# Reading a minibinder interface, one replacement at a time

The target is a 4Fe-4S ferredoxin-type domain-containing protein from Alphaproteobacteria.

Target sequence: MTSPPCPESVAADRSVSMADVDPNKTAPNYAMLQQAATAHGLDIYGGFHPTATQRRDMVEIPTSQTAPNPALQQPAGSGTGTDACTGAHSGAYPGMDTSGGTLILLGTGASYWAQFTASAEYLDTAPNPVDRWSSRVIGDLAYRLGATPYYPFTGPPYAPFVAWALASGRSFTSPSQMLVHDHYGMMISYRGALYFAYDIDLPTPPLAQAPCLSCADQPCLTTCPAEALENGGPYKLAACHDHLDTTAGTSCLSYGCRARCACPLSTGANRTPAQSAHHMRYFHIK

Starting minibinder: MEEEVRRFLEDPRGRRLLRRFLRENLPDFDFDDPDLFEKVLKEVAEILLYLLERFAEERRRRGLEGNLERFIRHYRPAFVEQVLIYLYYKDFR

This is the structural model for those sequences.
């Protein structure tokens, strides 16, 4: 399975499917971005305005598996990168205005499973179907919306999606060290991000503080049958995989991680057993 | 660069140094777990190649060529950051 075409090989298309945008006037607003994301099996998991330092660091993060990201370069201090003969450059381009910016984080949404299982990436049985799907879908959205895409699976350097998720105010650290999202609970799957070189107004996050502060039972710490998740302790990856290899592990493989499922907020994800099994088998293939 | 990295990671001494380094700098992960350590080794080669390219000029100026152990120690914050980001994406998705 090949990556989506390079941006220069795709014809410009000013007719983005966003009902409230005049393509000759202004950048998309948040509602239009939400509509575009949900139309393609995604949801906005949050957004934030990166600092100048964060934007500078983003210049080196790949926007595809084959290309560096020179379009996001800022006027940075001299000598921070190597000028390759291909025109790729880790330094800043003088004309680029990075005084503002908005990063929109994308994850699997309500129609994800239906759209993914109908996709070429799922049906062709080639490796990494979710990452390939994400590259195509989010890459196409980025092109249509005039954004720069980022993915958690491309690197090095890898995009710091955990830090970005936390900065959005929509995801939080849980006692099990896994992220918990205000709507999706622990059943989250960040698939990519869209960077816009200007400010887009963002809604106030629904929760002012981590939902785990009011969680009395902390079931994420007590429900793993392999005891792989402990408050403040290391994740015991081998114990989890060993359990998944046994008959007792069939429930995790068929219905999803018990700890993630036990979080009260995880019902917001509405994952079917089929979707959960797919995530678990991908995790266990290694 | 690629040959230098490959030799370091194939050398049992290089692997022991890396495991100790990771234990010391990423205490939230159990690098005595062989599944975790082997996953990290596959990715460390790519991270080192990126860092060697990024810091090639400074590496030459500081006399760090030919010694990946000294290179990793000198660029510890950048190396540890990239390993940490990889671990959070690949093992906790």
């Amino acid at each position: 399975m090949t990556s989506p075409p390079c941006p220069e090989s795709v014809a410009a298309d000013r007719s983005v499917s966003m009902a409230d945008v005049d393509p000759n006037k202004t950048a998309p607003n948040y509602a239009m971005l939400q509509q575009a994301a949900t139309a393609h099996g995604l949801d906005i998991y949050g957004g934030f305005h990166p600092t100048a330092t964060q934007r500078r660091d983003m210049v080196e993060i790949p926007t595809s598996q084959t290309a560096p990201n020179p379009a996001l370069q800022q006027p940075a201090g001299s000598g921070t990168g190597t000028d390759a003969c291909t025109g790729a450059h880790s330094g800043a381009y003088p004309g680029m205005d990075t005084s503002g910016g908005t990063l929109i984080l994308l994850g699997t949404g309500a129609s994800y499973w239906a759209q993914f299982t109908a996709s070429a990436e799922y049906l062709d049985t080639a490796p990494n179907p979710v990452d390939r799907w994400s590259s195509r879908v989010i890459g196409d959205l980025a092109y249509r919306l005039g954004a720069t895409p980022y993915y958690p699976f491309t690197g090095p350097p890898y995009a710091p999606f955990v830090a970005w998720a936390l900065a959005s105010g929509r995801s939080f650290t849980s006692p099990s060290q896994m992220l918990v999202h205000d709507h999706y609970g622990m059943m989250i799957s960040y698939r990519g991000a869209l960077y816009f070189a200007y400010d887009i107004d963002l809604p106030t996050p629904p929760l002012a503080q981590a939902p785990c502060l009011s969680c009395a039972d902390q079931p994420c710490l007590t429900t793993c049958p392999a005891e792989a998740l402990e408050n403040g302790g290391p994740y015991k990856l081998a114990a989890c995989h060993d359990h998944l290899d046994t008959t007792a592990g069939t429930s995790c493989l068929s219905y999803g991680c018990r700890a993630r499922c036990a979080c009260p907020l995880s019902t917001g994800a509405n994952r079917t057993p089929a979707q959960s099994a797919h995530h678990m088998r991908y995790f266990h293939i290694k | 660069m690629e040959e230098e990295v490959r030799r370091f990671l194939e050398d049992p001494r290089g692997r022991r140094l890396l495991r100790r380094f990771l234990r010391e700098n990423l205490p939230d992960f159990d690098f005595d777990d062989p599944d975790l350590f082997e996953k990290v080794l596959k990715e460390v080669a790519e991270i080192l190649l990126y860092l060697l390219e990024r810091f090639a000029e400074e590496r030459r100026r500081r006399g760090l060529e030919g010694n990946l152990e000294r290179f990793i120690r000198h660029y510890r914050p950048a190396f540890v950051e990239q390993v940490l980001i990889y671990l959070y994406y690949k093992d906790f998705r």

All structures and changes in binding described here are computed predictions, not measurements.

## R93Y

What happens when the arginine at the binder's tail becomes tyrosine? R93Y is predicted to be neutral, so the starting design remains the baseline. Arginine makes a backbone hydrogen bond to target R260. Tyrosine instead rests against target P152, F161 and Y190, with its backbone bonding to S189 and R191, while binder D91 takes over the bond to target R260. A busier interface is not necessarily a better one.

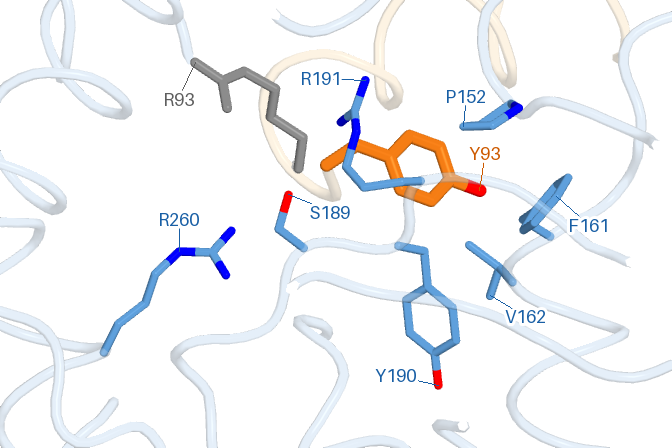
R93Y, with the old side chain in gray, the new one in orange, and target residues including P152, F161, Y190 and R260 in blue. Each close-up shows one of several predicted models, with close polar atoms joined by dashes; the text goes by what most predictions agree on, which may be fewer bonds.

## Y89V

How does valine compare with tyrosine in the binder's fourth helix? Y89V is predicted to bind far worse and is set aside. Tyrosine hydrogen-bonds to target D131 and lies against P152 and F153. The variant cannot be placed reliably, so its contacts are unknown, but a short, nonpolar side chain probably fills neither role.

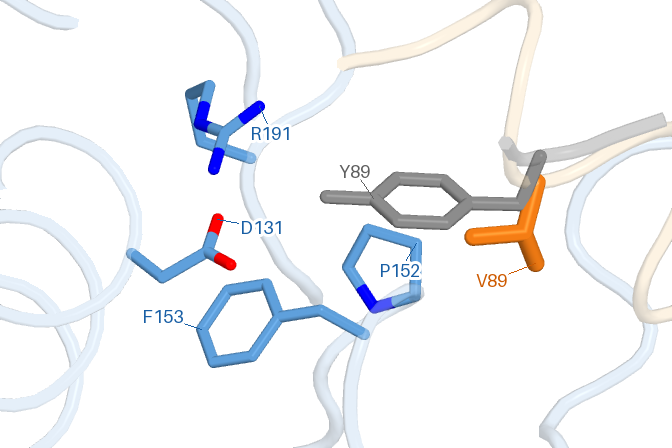
Y89V beside target D131, P152, F153 and R191.

## E43V

What does valine do in place of a glutamate in the binder's third helix? E43V is predicted to bind better and becomes the baseline. Glutamate both touches target Y158 and hydrogen-bonds to it; valine keeps only the packing. That aromatic ring may prefer a nonpolar neighbor to a charged one, although the binder also shifts and gains a bond from its D91 backbone to target R260.

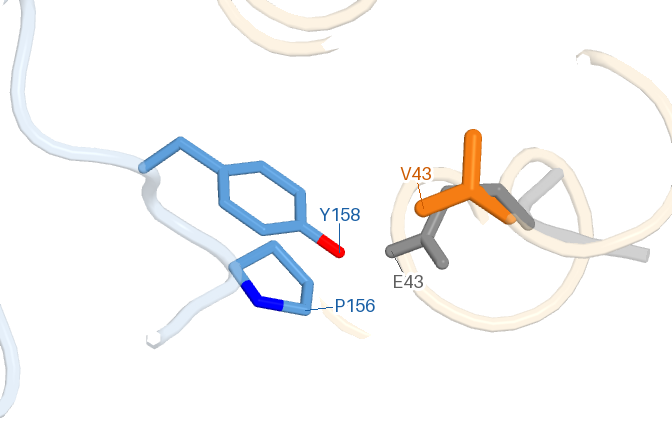
E43V with target P156 and Y158.

## D28Q

Does it matter if an aspartate in a binder loop becomes glutamine? Predicted binding is about the same with D28Q, and the baseline stands. Aspartate only grazes target Q177 and P234, whereas glutamine leans on Q177 and forms a backbone-to-backbone hydrogen bond with target Y235. The binder moves, gaining contacts that include a salt bridge from its R54 to target D57, while its D33 loses hold of target L237 and A238. These changes may cancel out.

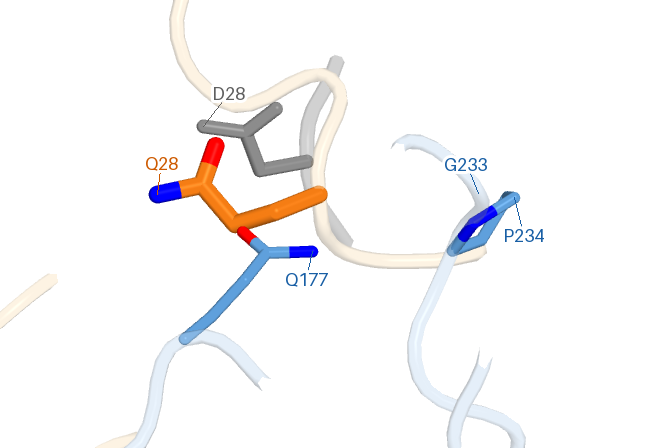
D28Q near target Q177, G233 and P234.

## D28N

What about the shorter amide, asparagine, at the same position? D28N is predicted to be neutral and is not kept. It turns aspartate's faint contact with target Q177 into packing and a hydrogen bond. Engaging Q177 is apparently not enough by itself.

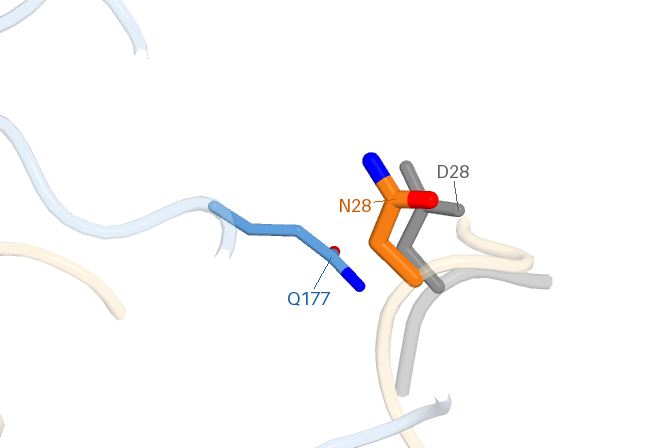
D28N and target Q177.

## L36Y

How does the binder fare when a leucine in its third helix becomes tyrosine? L36Y is predicted to be beneficial and joins E43V in the baseline. Both side chains sit against target L237, but the binder repositions: its D91 now meets L237 too, and its F92 gains packing with target M178 and Y235. This added packing may outweigh the contacts that binder D33 loses with target L237 and A238.

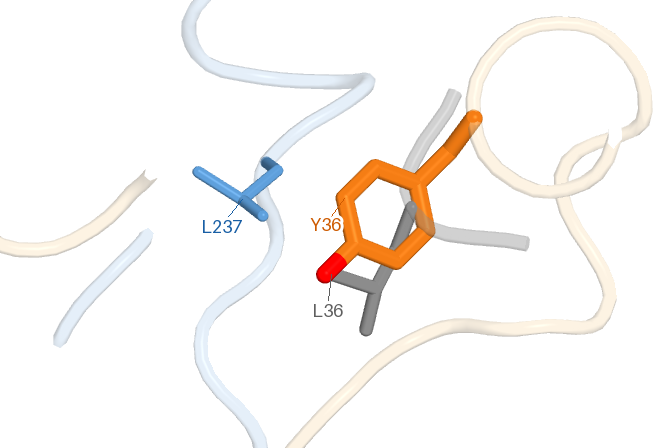
L36Y next to target L237.

## Q82H

What follows from exchanging a glutamine in the binder's fourth helix for histidine? Q82H is predicted to be strongly deleterious, so glutamine stays. It lies along target P157 and Y158 and hydrogen-bonds to the Y158 backbone. No dependable arrangement emerges for the variant. A rigid ring plausibly cannot reproduce the bonding geometry of the flexible amide.

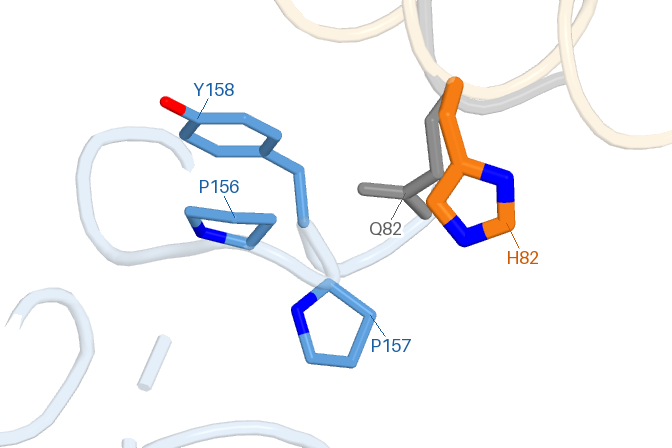
Q82H alongside target P156, P157 and Y158.

## D28Q again

What does glutamine in the binder's loop do now that L36Y is present? This time D28Q is predicted to bind better, and it enters the baseline. As before, glancing contacts give way to packing on target Q177 and a backbone bond with Y235. Binder Y88 also gains target M178, while binder I47 loses target P156. The binder D33 contacts forfeited earlier are already gone, which may explain why the same replacement now pays off.

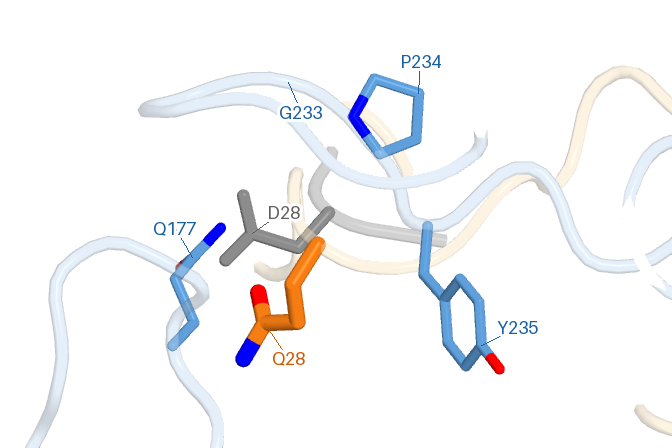
D28Q with target Q177, G233, P234 and Y235.

## R93N

How does asparagine serve as the binder's last residue? Better binding is predicted for R93N, which is carried forward. In the baseline, arginine scarcely reaches target I188 and R260, whereas asparagine hydrogen-bonds to the backbone of target Y190. A compact amide may suit this spot better than a long, charged side chain with little to hold. Tyrosine was tried on a different baseline, so the two replacements are not directly comparable.

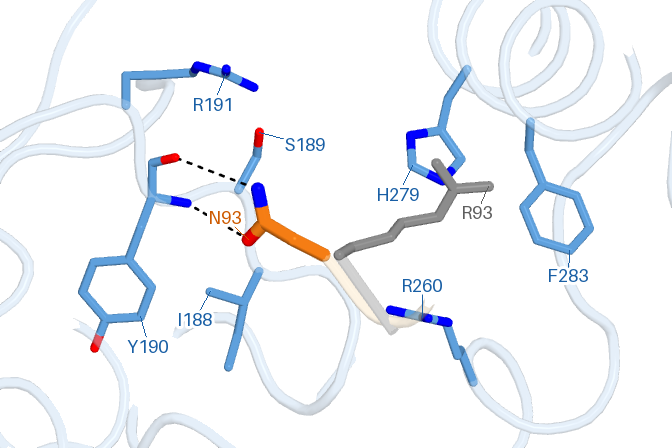
R93N among target residues including I188, S189, Y190 and R260.

## F92S

What if the phenylalanine late in the binder's fourth helix becomes serine? F92S is predicted to bind much worse and is dropped. Phenylalanine nestles against target Q177, M178 and Y235, and its backbone bonds to R260. Serine merely brushes target I188, S189 and R260. The binder shifts, and its Q28 and Y88 lose contacts too, suggesting that the ring steadies the surrounding interface.

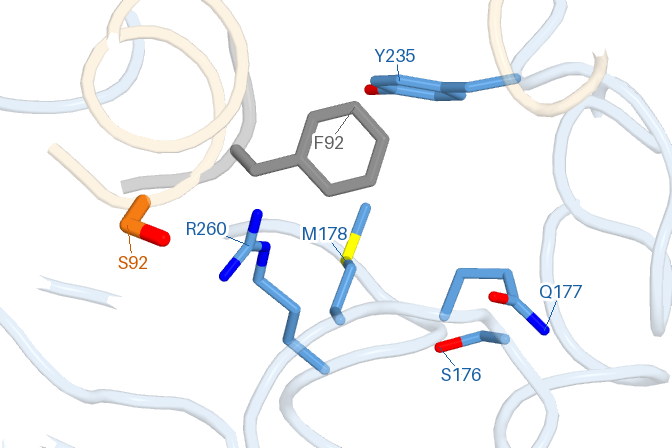
F92S with target residues including Q177, M178, Y235 and R260.

## Y89H

Back at binder position 89, how does histidine compare with tyrosine? Y89H is predicted to be neutral, and the baseline keeps tyrosine. Histidine preserves the hydrogen bond to target D131 and the packing against P152 and F153. It gives up target R191, while binder N93 gains contacts with target S189 and Y190. Read alongside Y89V, this suggests that the position favors a ring able to hydrogen-bond.

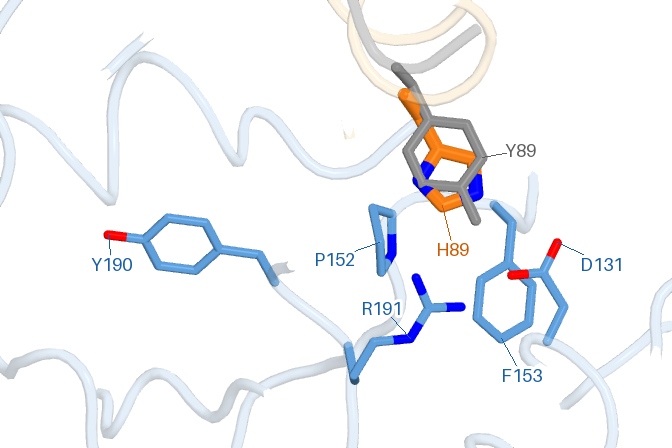
Y89H beside target D131, P152, F153, Y190 and R191.

## P27S

What comes of turning a proline in a binder loop into serine? P27S leaves predicted binding essentially unchanged, so proline remains. Proline skims target G232, G233 and P234, while serine bonds to target Q177 through both backbone and side chain. Greater loop flexibility might offset those bonds, but the contacts alone do not explain the result.

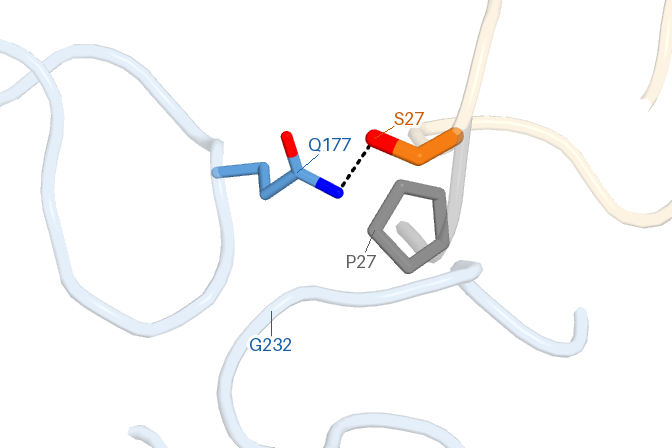
P27S near target Q177 and G232.

## F92R

How does arginine do at binder position 92? F92R is predicted to be highly deleterious, and phenylalanine is retained. Arginine still touches target Y235 and adds a bond to the Q177 backbone, but it loses the packing on target Q177 and M178 and the backbone bond to R260. Binder Q28 also stops packing against target Q177. With serine faring poorly too, nonpolar bulk against target M178 seems important.

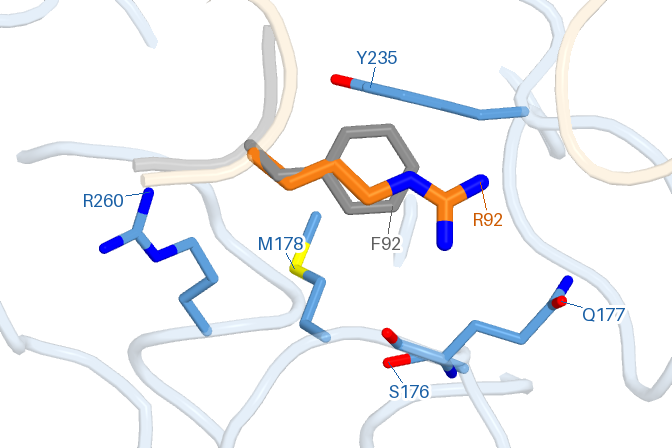
F92R amid target S176, Q177, M178, Y235 and R260.

## Y36M

What changes with methionine at position 36 in the binder's third helix? Y36M is predicted to bind about as well as the baseline, which keeps tyrosine. Methionine maintains contact with target L237 and also reaches Y235. Binder F29, D30 and D33 gain contacts with those residues, while binder D91 loses its own. Both tyrosine and methionine extend farther than leucine, so reach may matter more here than aromaticity.

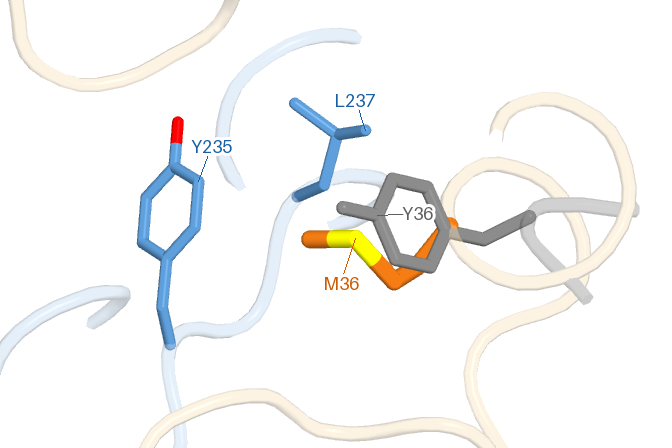
Y36M with target Y235 and L237.

## I85S

What is the effect of serine in place of an isoleucine in the binder's fourth helix? I85S is predicted to be beneficial and becomes part of the baseline. Isoleucine presses against target Y158, A159 and P160. Serine hardly contacts that stretch, but binder L84 now meets target V162. The smaller side chain may let the helix settle more comfortably, though the contacts do not establish this.

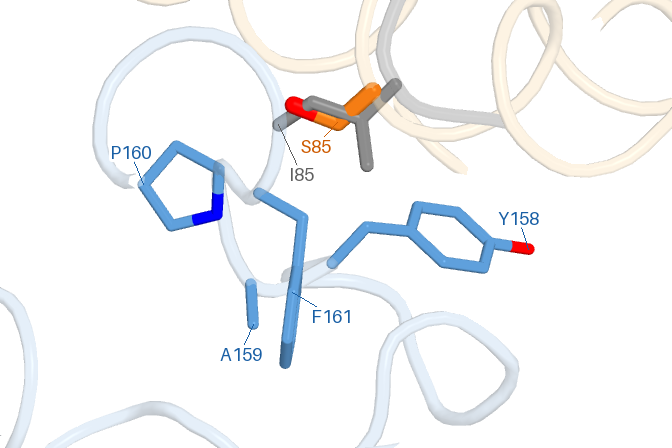
I85S beside target Y158, A159, P160 and F161.

## What the predictions favor against this target

The best design overall carries D28Q/L36Y/E43V/I85S/R93N. It is predicted to bind far better than the start, and its interface is modelled with confidence.

Final sequence: MEEEVRRFLEDPRGRRLLRRFLRENLPQFDFDDPDYFEKVLKVVAEILLYLLERFAEERRRRGLEGNLERFIRHYRPAFVEQVLSYLYYKDFN

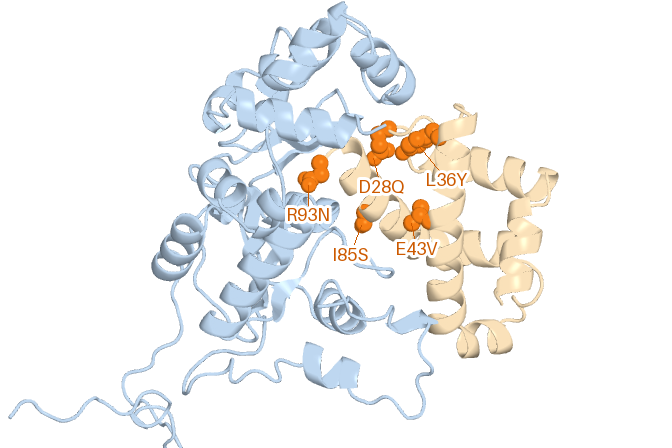
The final complex, with the target in pale blue, the binder in pale orange, and side chains that differ from the start as orange spheres.

The predictions put the most weight on the binder's fourth helix. They favor glutamine at 82 to bond with the backbone of target Y158, a hydrogen-bonding ring such as tyrosine or histidine at 89 for target D131, P152 and F153, and phenylalanine at 92 against target M178 and Y235.

Around that core, they favor nonpolar valine at binder position 43 beside target Y158, and tyrosine or methionine at 36 against target L237. Small serine is preferred at binder position 85 and asparagine at 93, while glutamine at 28 helps on the baseline carrying L36Y.

The replacements to avoid are Q82H, Y89V, F92S and F92R, each predicted to weaken binding greatly. Extra contacts at the binder's loop or tail often bring no predicted gain, so each is best weighed against what changes elsewhere in the interface.